# Shaping a minibinder against a helix-turn-helix protein

A phenylalanine projects from a long helix of our target, a helix-turn-helix family protein from Eubacteriales, amid a stripe of hydrophobic side chains. A 72-residue minibinder lays its two helices along that stripe. All structures here are computed, and every statement about binding comes from calculation rather than experiment.

Target sequence: MKKSNFASNLTKLREMHGVTMDELSSHINVSKQSISKYEKGLIEPSYHTLVEISRAFNCSMDELTFGNITSVPKNPIELKVLIDRQFNDINQKLDEAKREIFNSIDEYFGYTQDDFLKK

Starting binder: MNKAARMLYRRARRLKRVARIARRSIRNLRRYKREWGLPELDEVIRAYRDVLRDMEELIEFAEEAARRAERQ

Structure prediction before any mutation:
């Protein structure tokens, strides 16, 4: 019988998404201490908790339990790939936020993006 | 007027969530730096912190603009 990878996969998913134990605990309504014990392999979650975790990270329960989560870097080369992807995503979201906020300000106050950037 | 303030507050809240992701990424990078002995990650961490600072400034700007829109 194949041993569960849940504890390891939970740690990898939480770290890959940049979520603290406190933040995950609030999202799935379990204590931070329970999440710590899950990640250490000291206790197993209920079926309901597994479903909530799978939905939170958009992965199947089979992958969460018996899969090998491959998005967590195993070495510095994989880390470089992860960094490039995450940093690009963060910058893209910042650029989108800039455009949206400046457009709202332009419509209401008559300010322009150039006025903001003149600093 | 109220619509403009609500939109600006909503945009600031969304950006706060992105800032939270950036902060968590920095924590992870510091852990990988320590665990794998990668001093070159300091430059990456600095780049993340610079982007985070830009986010925090834009959040503050958007919230101030929202407060001004509420008063008008």
């Amino acid at each position: 019988m194949k041993k569960s990878n849940f504890a390891s996969n939970l740690t990898k998913l939480r770290e890959m998404h940049g979520v603290t134990m406190d933040e995950l605990s609030s999202h799935i309504n379990v204590s931070k201490q329970s999440i710590s014990k899950y990640e250490k392999g000291l206790i197993e979650p209920s079926y309901h908790t597994l479903v909530e975790i799978s939905r939170a990270f958009n992965c199947s329960m089979d992958e969460l339990t018996f899969g090998n989560i491959t998005s967590v870097p195993k070495n510095p080369i994989e880390l470089k790939v992860l960094i490039d992807r995450q940093f690009n995503d963060i910058n893209q979201k910042l650029d989108e936020a800039k455009r949206e906020i400046f457009n709202s300000i332009d419509e209401y106050f008559g300010y322009t993006q150039d006025d903001f950037l003149k600093k | 007027m109220n619509k403009a303030a609500r939109m600006l507050y909503r945009r600031a809240r969304r950006l706060k969530r992105v800032a939270r992701i950036a902060r968590r990424s920095i924590r992870n990078l510091r852990r990988y730096k320590r665990e794998w002995g990668l001093p070159e990650l300091d430059e990456v961490i600095r780049a993340y912190r610079d982007v985070l600072r830009d986010m925090e400034e834009l959040i503050e700007f958007a919230e101030e603009a929202a407060r001004r829109a509420e008063r008008q």

The phenylalanine is target Phe87, initially met by binder Ala47, Tyr48 and Val51. Toward one end of the site, binder Trp36 covers the target loop around Pro73; toward the other, binder Leu58 and Phe61 meet target Phe102.

Each candidate makes several replacements in the parent, the best design so far, so an outcome belongs to the whole set. Replacements always refer to the binder.

## L8V, L58F, F61Y and A62S

This set is predicted to weaken binding greatly, and no reliable pose emerges. In the parent, all four positions pack against the target's hydrophobic stretch around Ile101 and Ile105. Shrinking Leu8, enlarging Leu58 and adding hydroxyls at 61 and 62 could each disturb that fit.

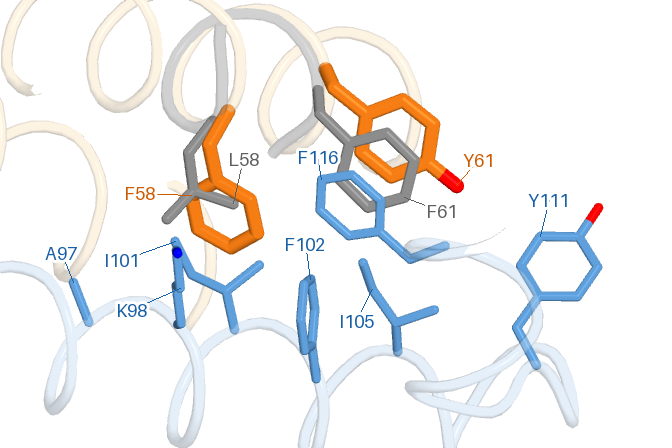
L58F and F61Y overlaid on the parent's pose near target Ile101, Phe102 and Phe116, with old side chains gray, new ones orange and target residues blue. Here and below, any dashes link polar atoms that lie close in one sampled model; the description keeps to bonds found in a majority of the models.

## V18I, R24T, S25T and V51S

Predicted affinity falls sharply. Ser51 trades valine's packing on target Phe87 for a hydrogen bond to Asn91, and binder Met55 loses target Ile90. The polar bond may be poor compensation for nonpolar contact. Ile18 still meets target Lys93, while the threonines contribute little.

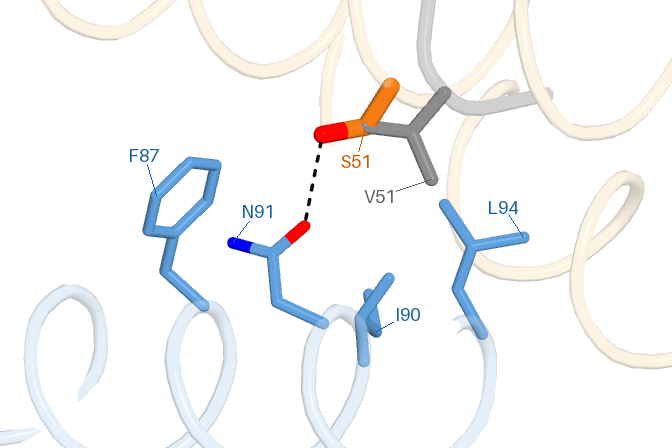
V51S beside target Phe87, Ile90, Asn91 and Leu94.

## R20M, N28D, F61Q and A69H

These replacements are predicted to destabilize the complex severely, leaving its arrangement uncertain. Binder Arg20 and Asn28 have no steady target contacts to lose. Likelier causes are a polar glutamine where Phe61 meets target Phe102, Ile105 and Phe116, or a bulky histidine where Ala69 meets target Tyr108.

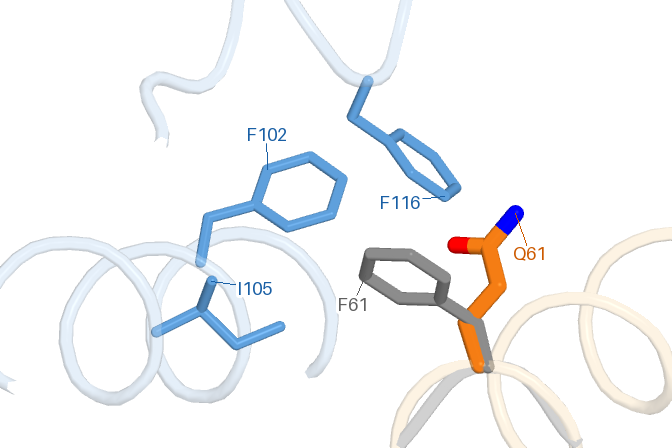
F61Q overlaid on the parent's pose, with target Phe102, Ile105 and Phe116.

## M1F, Y48V, D54M and L58Y

The combination is computed to be highly unfavorable, with no dependable pose. Binder Met1 and Asp54 only graze the target, but Tyr48 packs on target Phe87 and Ile90 and hydrogen-bonds to the Phe87 backbone. Valine cannot make that side-chain bond, and tyrosine may crowd Leu58's place between target Ala97 and Phe102.

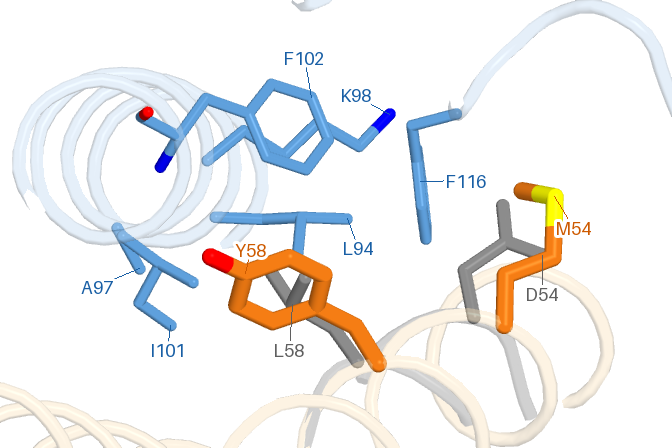
L58Y and D54M overlaid on the parent's pose, near target Leu94, Lys98 and Phe102.

## N28R, W36F and M55L

Predicted affinity decreases steeply, and the binder's placement becomes unclear. The parent's Trp36 spans target Pro73 through Pro76 and reaches Leu79, an area phenylalanine may cover less well. Branched leucine might also fit target Ile90 and Leu94 less easily than flexible Met55. Position 28 starts without steady contact.

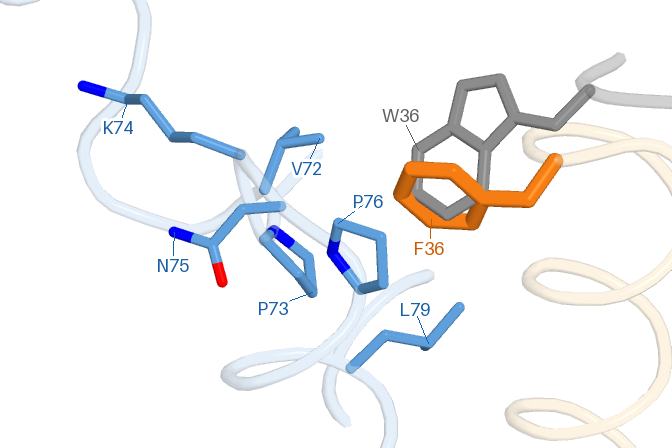
W36F at the target loop from Val72 to Pro76, with Leu79.

## A4R, R27Q, L29F and A47V

This candidate is predicted to bind far more weakly and has no trustworthy pose. Binder Ala4, Leu29 and Ala47, which rest on target Tyr108, Ile83 and Phe87 respectively, all grow. Crowding is a plausible explanation, whereas Arg27 has no stable target contact to give up.

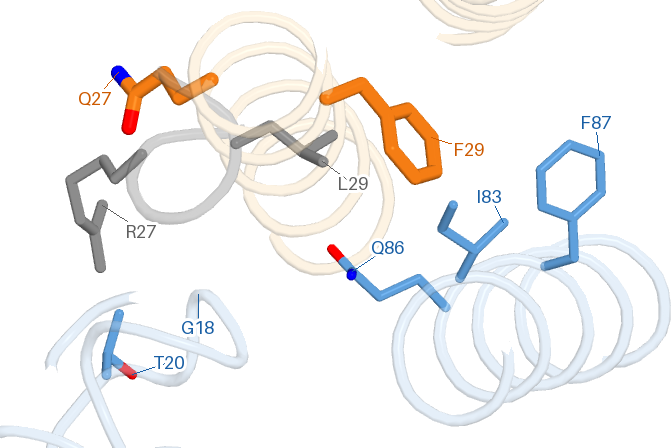
L29F and R27Q near target Ile83, Gln86 and Phe87.

## L8F, S25Q, V51A and E57D

Together these are predicted to strengthen binding, and the candidate becomes the parent. Phe8 keeps target Ser104 and Ile105 and exchanges Ile101 for Phe109, a suitable aromatic partner. Gln25 reaches farther than serine, packing on target Gln86 and hydrogen-bonding to the backbone of target His17.

Ala51 only brushes target Phe87, and Asp57 makes no steady contact. Elsewhere, binder Met7, Ile21 and Phe61 gain target Ser104, Val19 and Leu117 respectively, while Tyr48 loses Ile90. Broader packing may explain the gain.

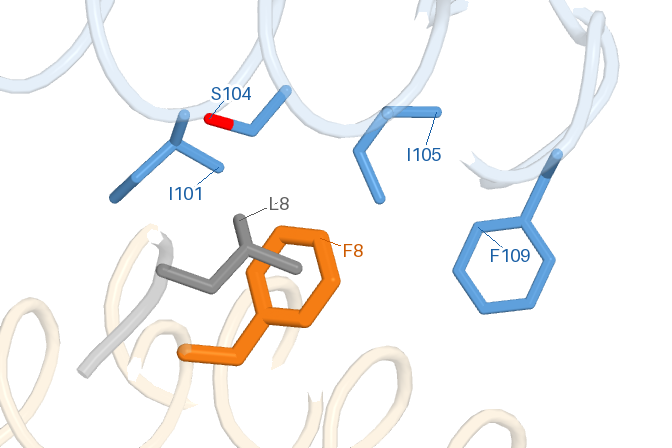
L8F among target Ile101, Ser104, Ile105 and Phe109.

## R11Y, A22V and D50R

Predicted affinity drops far below the new parent's, and no convincing pose remains. Binder Arg11 packs on target Glu100 and Ile101 while hydrogen-bonding to Ser104 and the Glu100 backbone. Tyrosine removes a positive charge beside that glutamate, but Ala22 and Asp50, both with little or no target contact, change too, so the cause is unresolved.

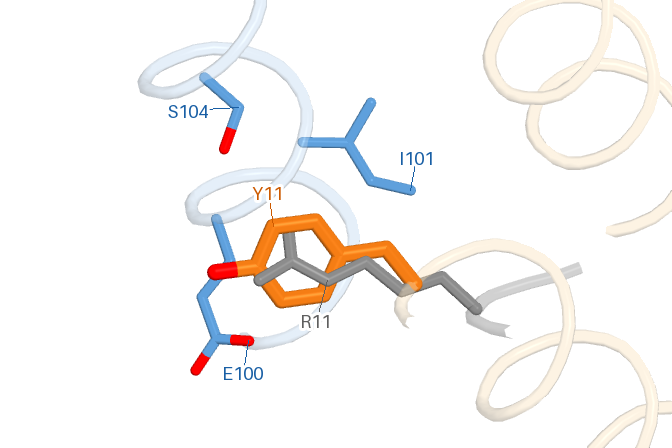
R11Y beside target Glu100, Ile101 and Ser104.

## R11Y, Y48F and M55I

This trio is predicted to destabilize the complex strongly, without a well-defined pose. Besides replacing Arg11, it removes the hydroxyl from the ring on target Phe87 and puts a branched side chain against Ile90 and Leu94. Tyr11 is shared with the previous candidate, which makes it a suspect without establishing cause.

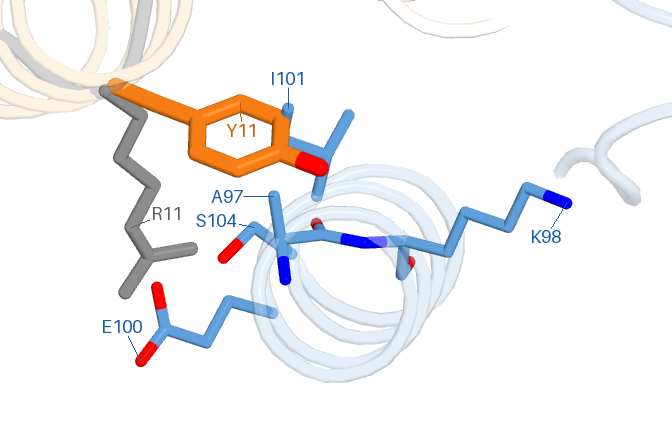
R11Y overlaid on the parent's pose, near target Glu100, Ile101 and Ser104.

## L29I, Y48F and F61V

Predicted affinity rises, and all three replacements pass into the next parent. Whereas Tyr48 packs only on target Phe87, Phe48 also meets Ile83, Gln86 and Ile90; without the hydroxyl, the ring may settle better into this largely nonpolar patch. Ile29 keeps target Ile83.

The smaller Val61 retains target Phe102 and Phe116 but releases Ile101, Ile105 and Leu117. Binder Leu38 gains target Pro76, while the contacts to target His17 and Val19 disappear, so neither is essential to a favorable prediction.

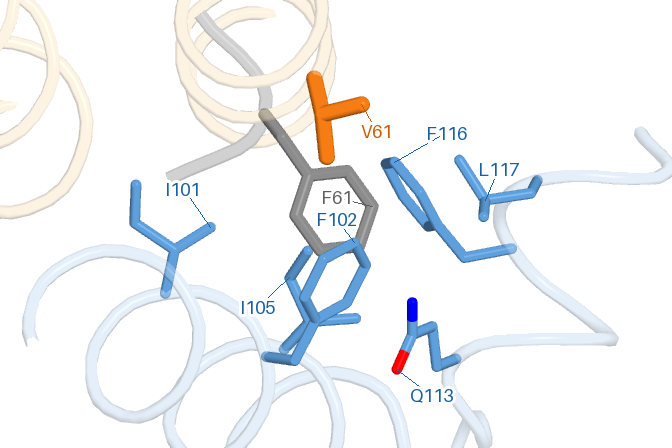
F61V near target Phe102, Ile105, Phe116 and Leu117.

## V18F, Y32F and A65S

The set is computed to be unfavorable, despite some added contacts. Phe18 additionally reaches target Gly18, Phe32 adds target Val72, and binder Arg17 bonds to the Gly18 backbone. However, Ser65 loosens alanine's packing on target Ile105 and Phe116, and target Leu94 exchanges binder Met55 for Asp54. Polar groups on the hydrophobic stripe may cost more than the edges gain.

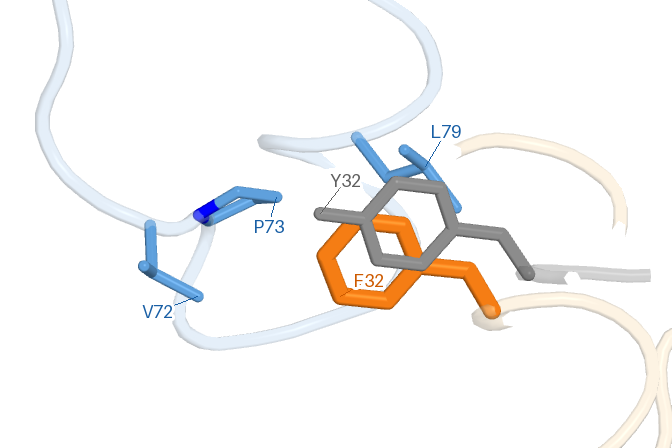
Y32F with target Val72, Pro73 and Leu79.

## R11Y, M55I and Q72S

Predicted affinity is essentially unchanged, and the parent stays. Tyr11 preserves packing on target Glu100 and Ile101 and the hydrogen bond to Ser104, though not the backbone bond. Ile55 keeps only target Leu94, binder Ala62 loses Ile101, and Ser72 adds a hydrogen bond to target Tyr108.

Tyr11 and Ile55 are therefore tolerated here, and Phe48 is already in the parent. The contacts do not explain why those same residues fare so poorly in the earlier background.

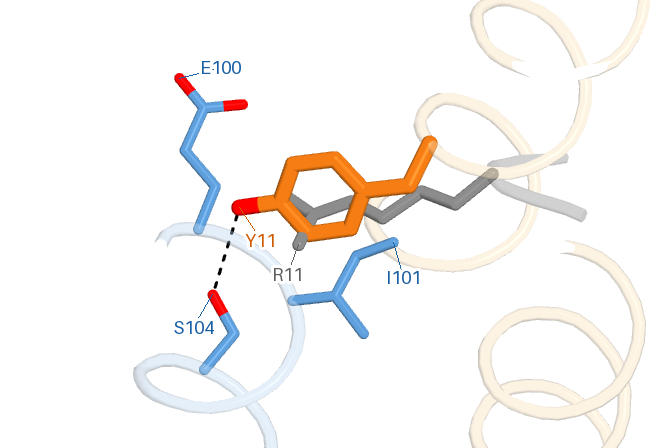
R11Y with target Glu100, Ile101 and Ser104.

## V44M, A47P and R68L

These changes are computed to be about neutral and are not kept. Met44 extends from target Ile83 to Lys80, which also gains a salt bridge with binder Glu40, and Pro47 still meets Phe87. Leu68 keeps target Phe109 but loses Phe116, while target Ile90 swaps binder Met55 for Ile21. Gains and losses appear to cancel.

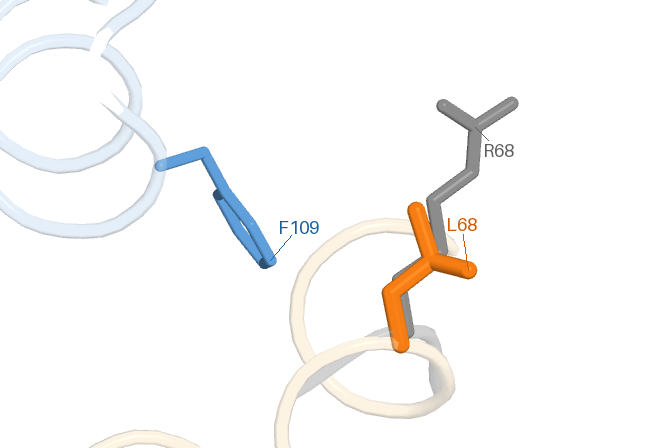
R68L beside target Phe109, with the parent overlaid on the candidate's pose.

## R11L, I29V, D54N and M55D

This group is predicted to weaken binding drastically, and the pose is unresolved. Asp55 brings a charge to the position facing target Ile90 and Leu94, a likely penalty. Leu11 also cannot form arginine's side-chain hydrogen bonds, and Val29 offers target Ile83 less surface. Position 54 is only marginally in contact beforehand.

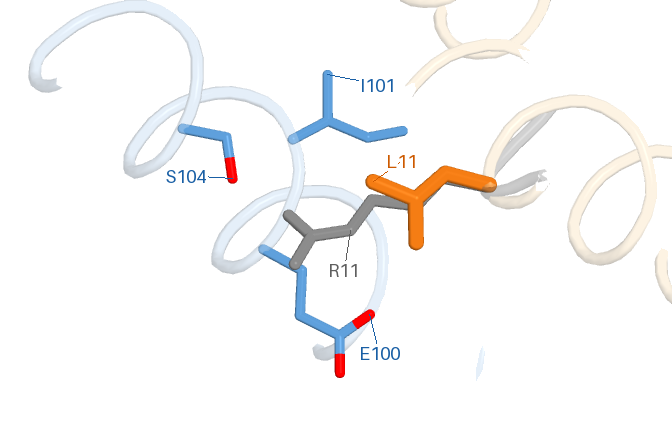
R11L overlaid on the parent's pose, beside target Glu100, Ile101 and Ser104.

## L41V, A51V and A62V

Predicted affinity decreases greatly, with no credible placement of the binder. Leu41 only skims target Leu79 and Ile83 in the parent. The added bulk may be the problem, at 62 against target Ile101 or at 51 near Phe87. The starting design accommodates Val51, however, so any penalty there would depend on its neighbors.

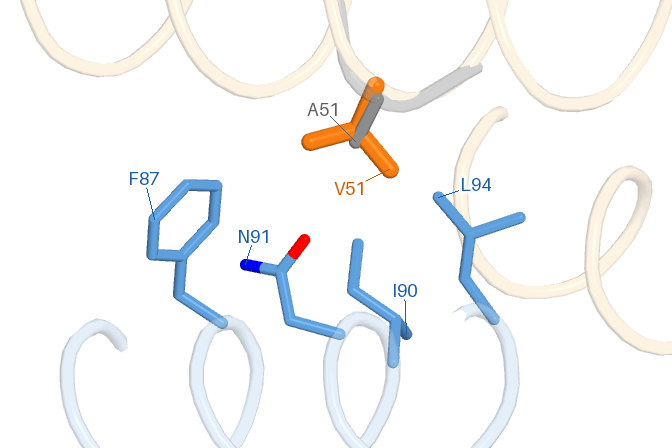
A51V overlaid on the parent's pose, among target Phe87, Ile90, Asn91 and Leu94.

## A4S, R68K and A69E

The result is computed to be very unfavorable, and no pose can be trusted. Both alanines pack on target Tyr108 in the parent, and polar replacements may suit that ring poorly. Lysine keeps the charge of Arg68 but lacks its flat guanidinium group, which could matter against target Phe109 and Phe116.

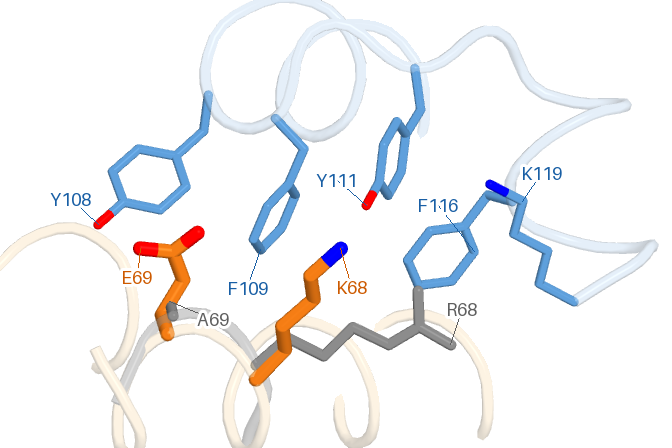
R68K and A69E overlaid on the parent's pose, near target Tyr108, Phe109 and Phe116.

## The resulting design

The best design carries L8F, S25Q, V51A and E57D together with L29I, Y48F and F61V. Its predicted affinity is far above that of the starting binder, and its interface is modelled with confidence.

Final binder: MNKAARMFYRRARRLKRVARIARRQIRNIRRYKREWGLPELDEVIRAFRDALRDMEDLIEVAEEAARRAERQ

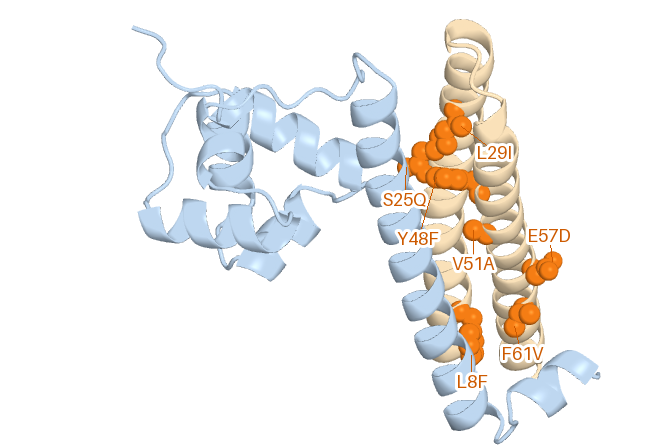
The final complex, with the target pale blue, the binder pale orange and side chains that differ from the start as orange spheres.

## What this target wants

The predictions favor continuous nonpolar cover along the target helix. At the center, binder Phe48 spreads over target Ile83, Phe87 and Ile90, supported by Ile29 and Val44, with a small Ala51 nearby. Binder Met55, Leu58 and Val61 continue that cover across target Leu94, Ile101 and Phe102. Aromatic side chains serve the ends: binder Tyr32 and Trp36 at the target's proline-containing loop, and Phe8 at target Ile105 and Phe109.

Polar groups are favored along the margins. Binder Gln25 lies against target Gln86, and position 11 appears to suit a long side chain that packs on target Ile101 while hydrogen-bonding to Ser104.

The predictions favor keeping alanine at binder positions 4, 62, 65 and 69, and avoiding polar or charged side chains at 51, 55 and 61 and aromatic bulk at 29 and 58. Since no replacement is tested alone, these preferences are inferences that may shift with the surrounding sequence.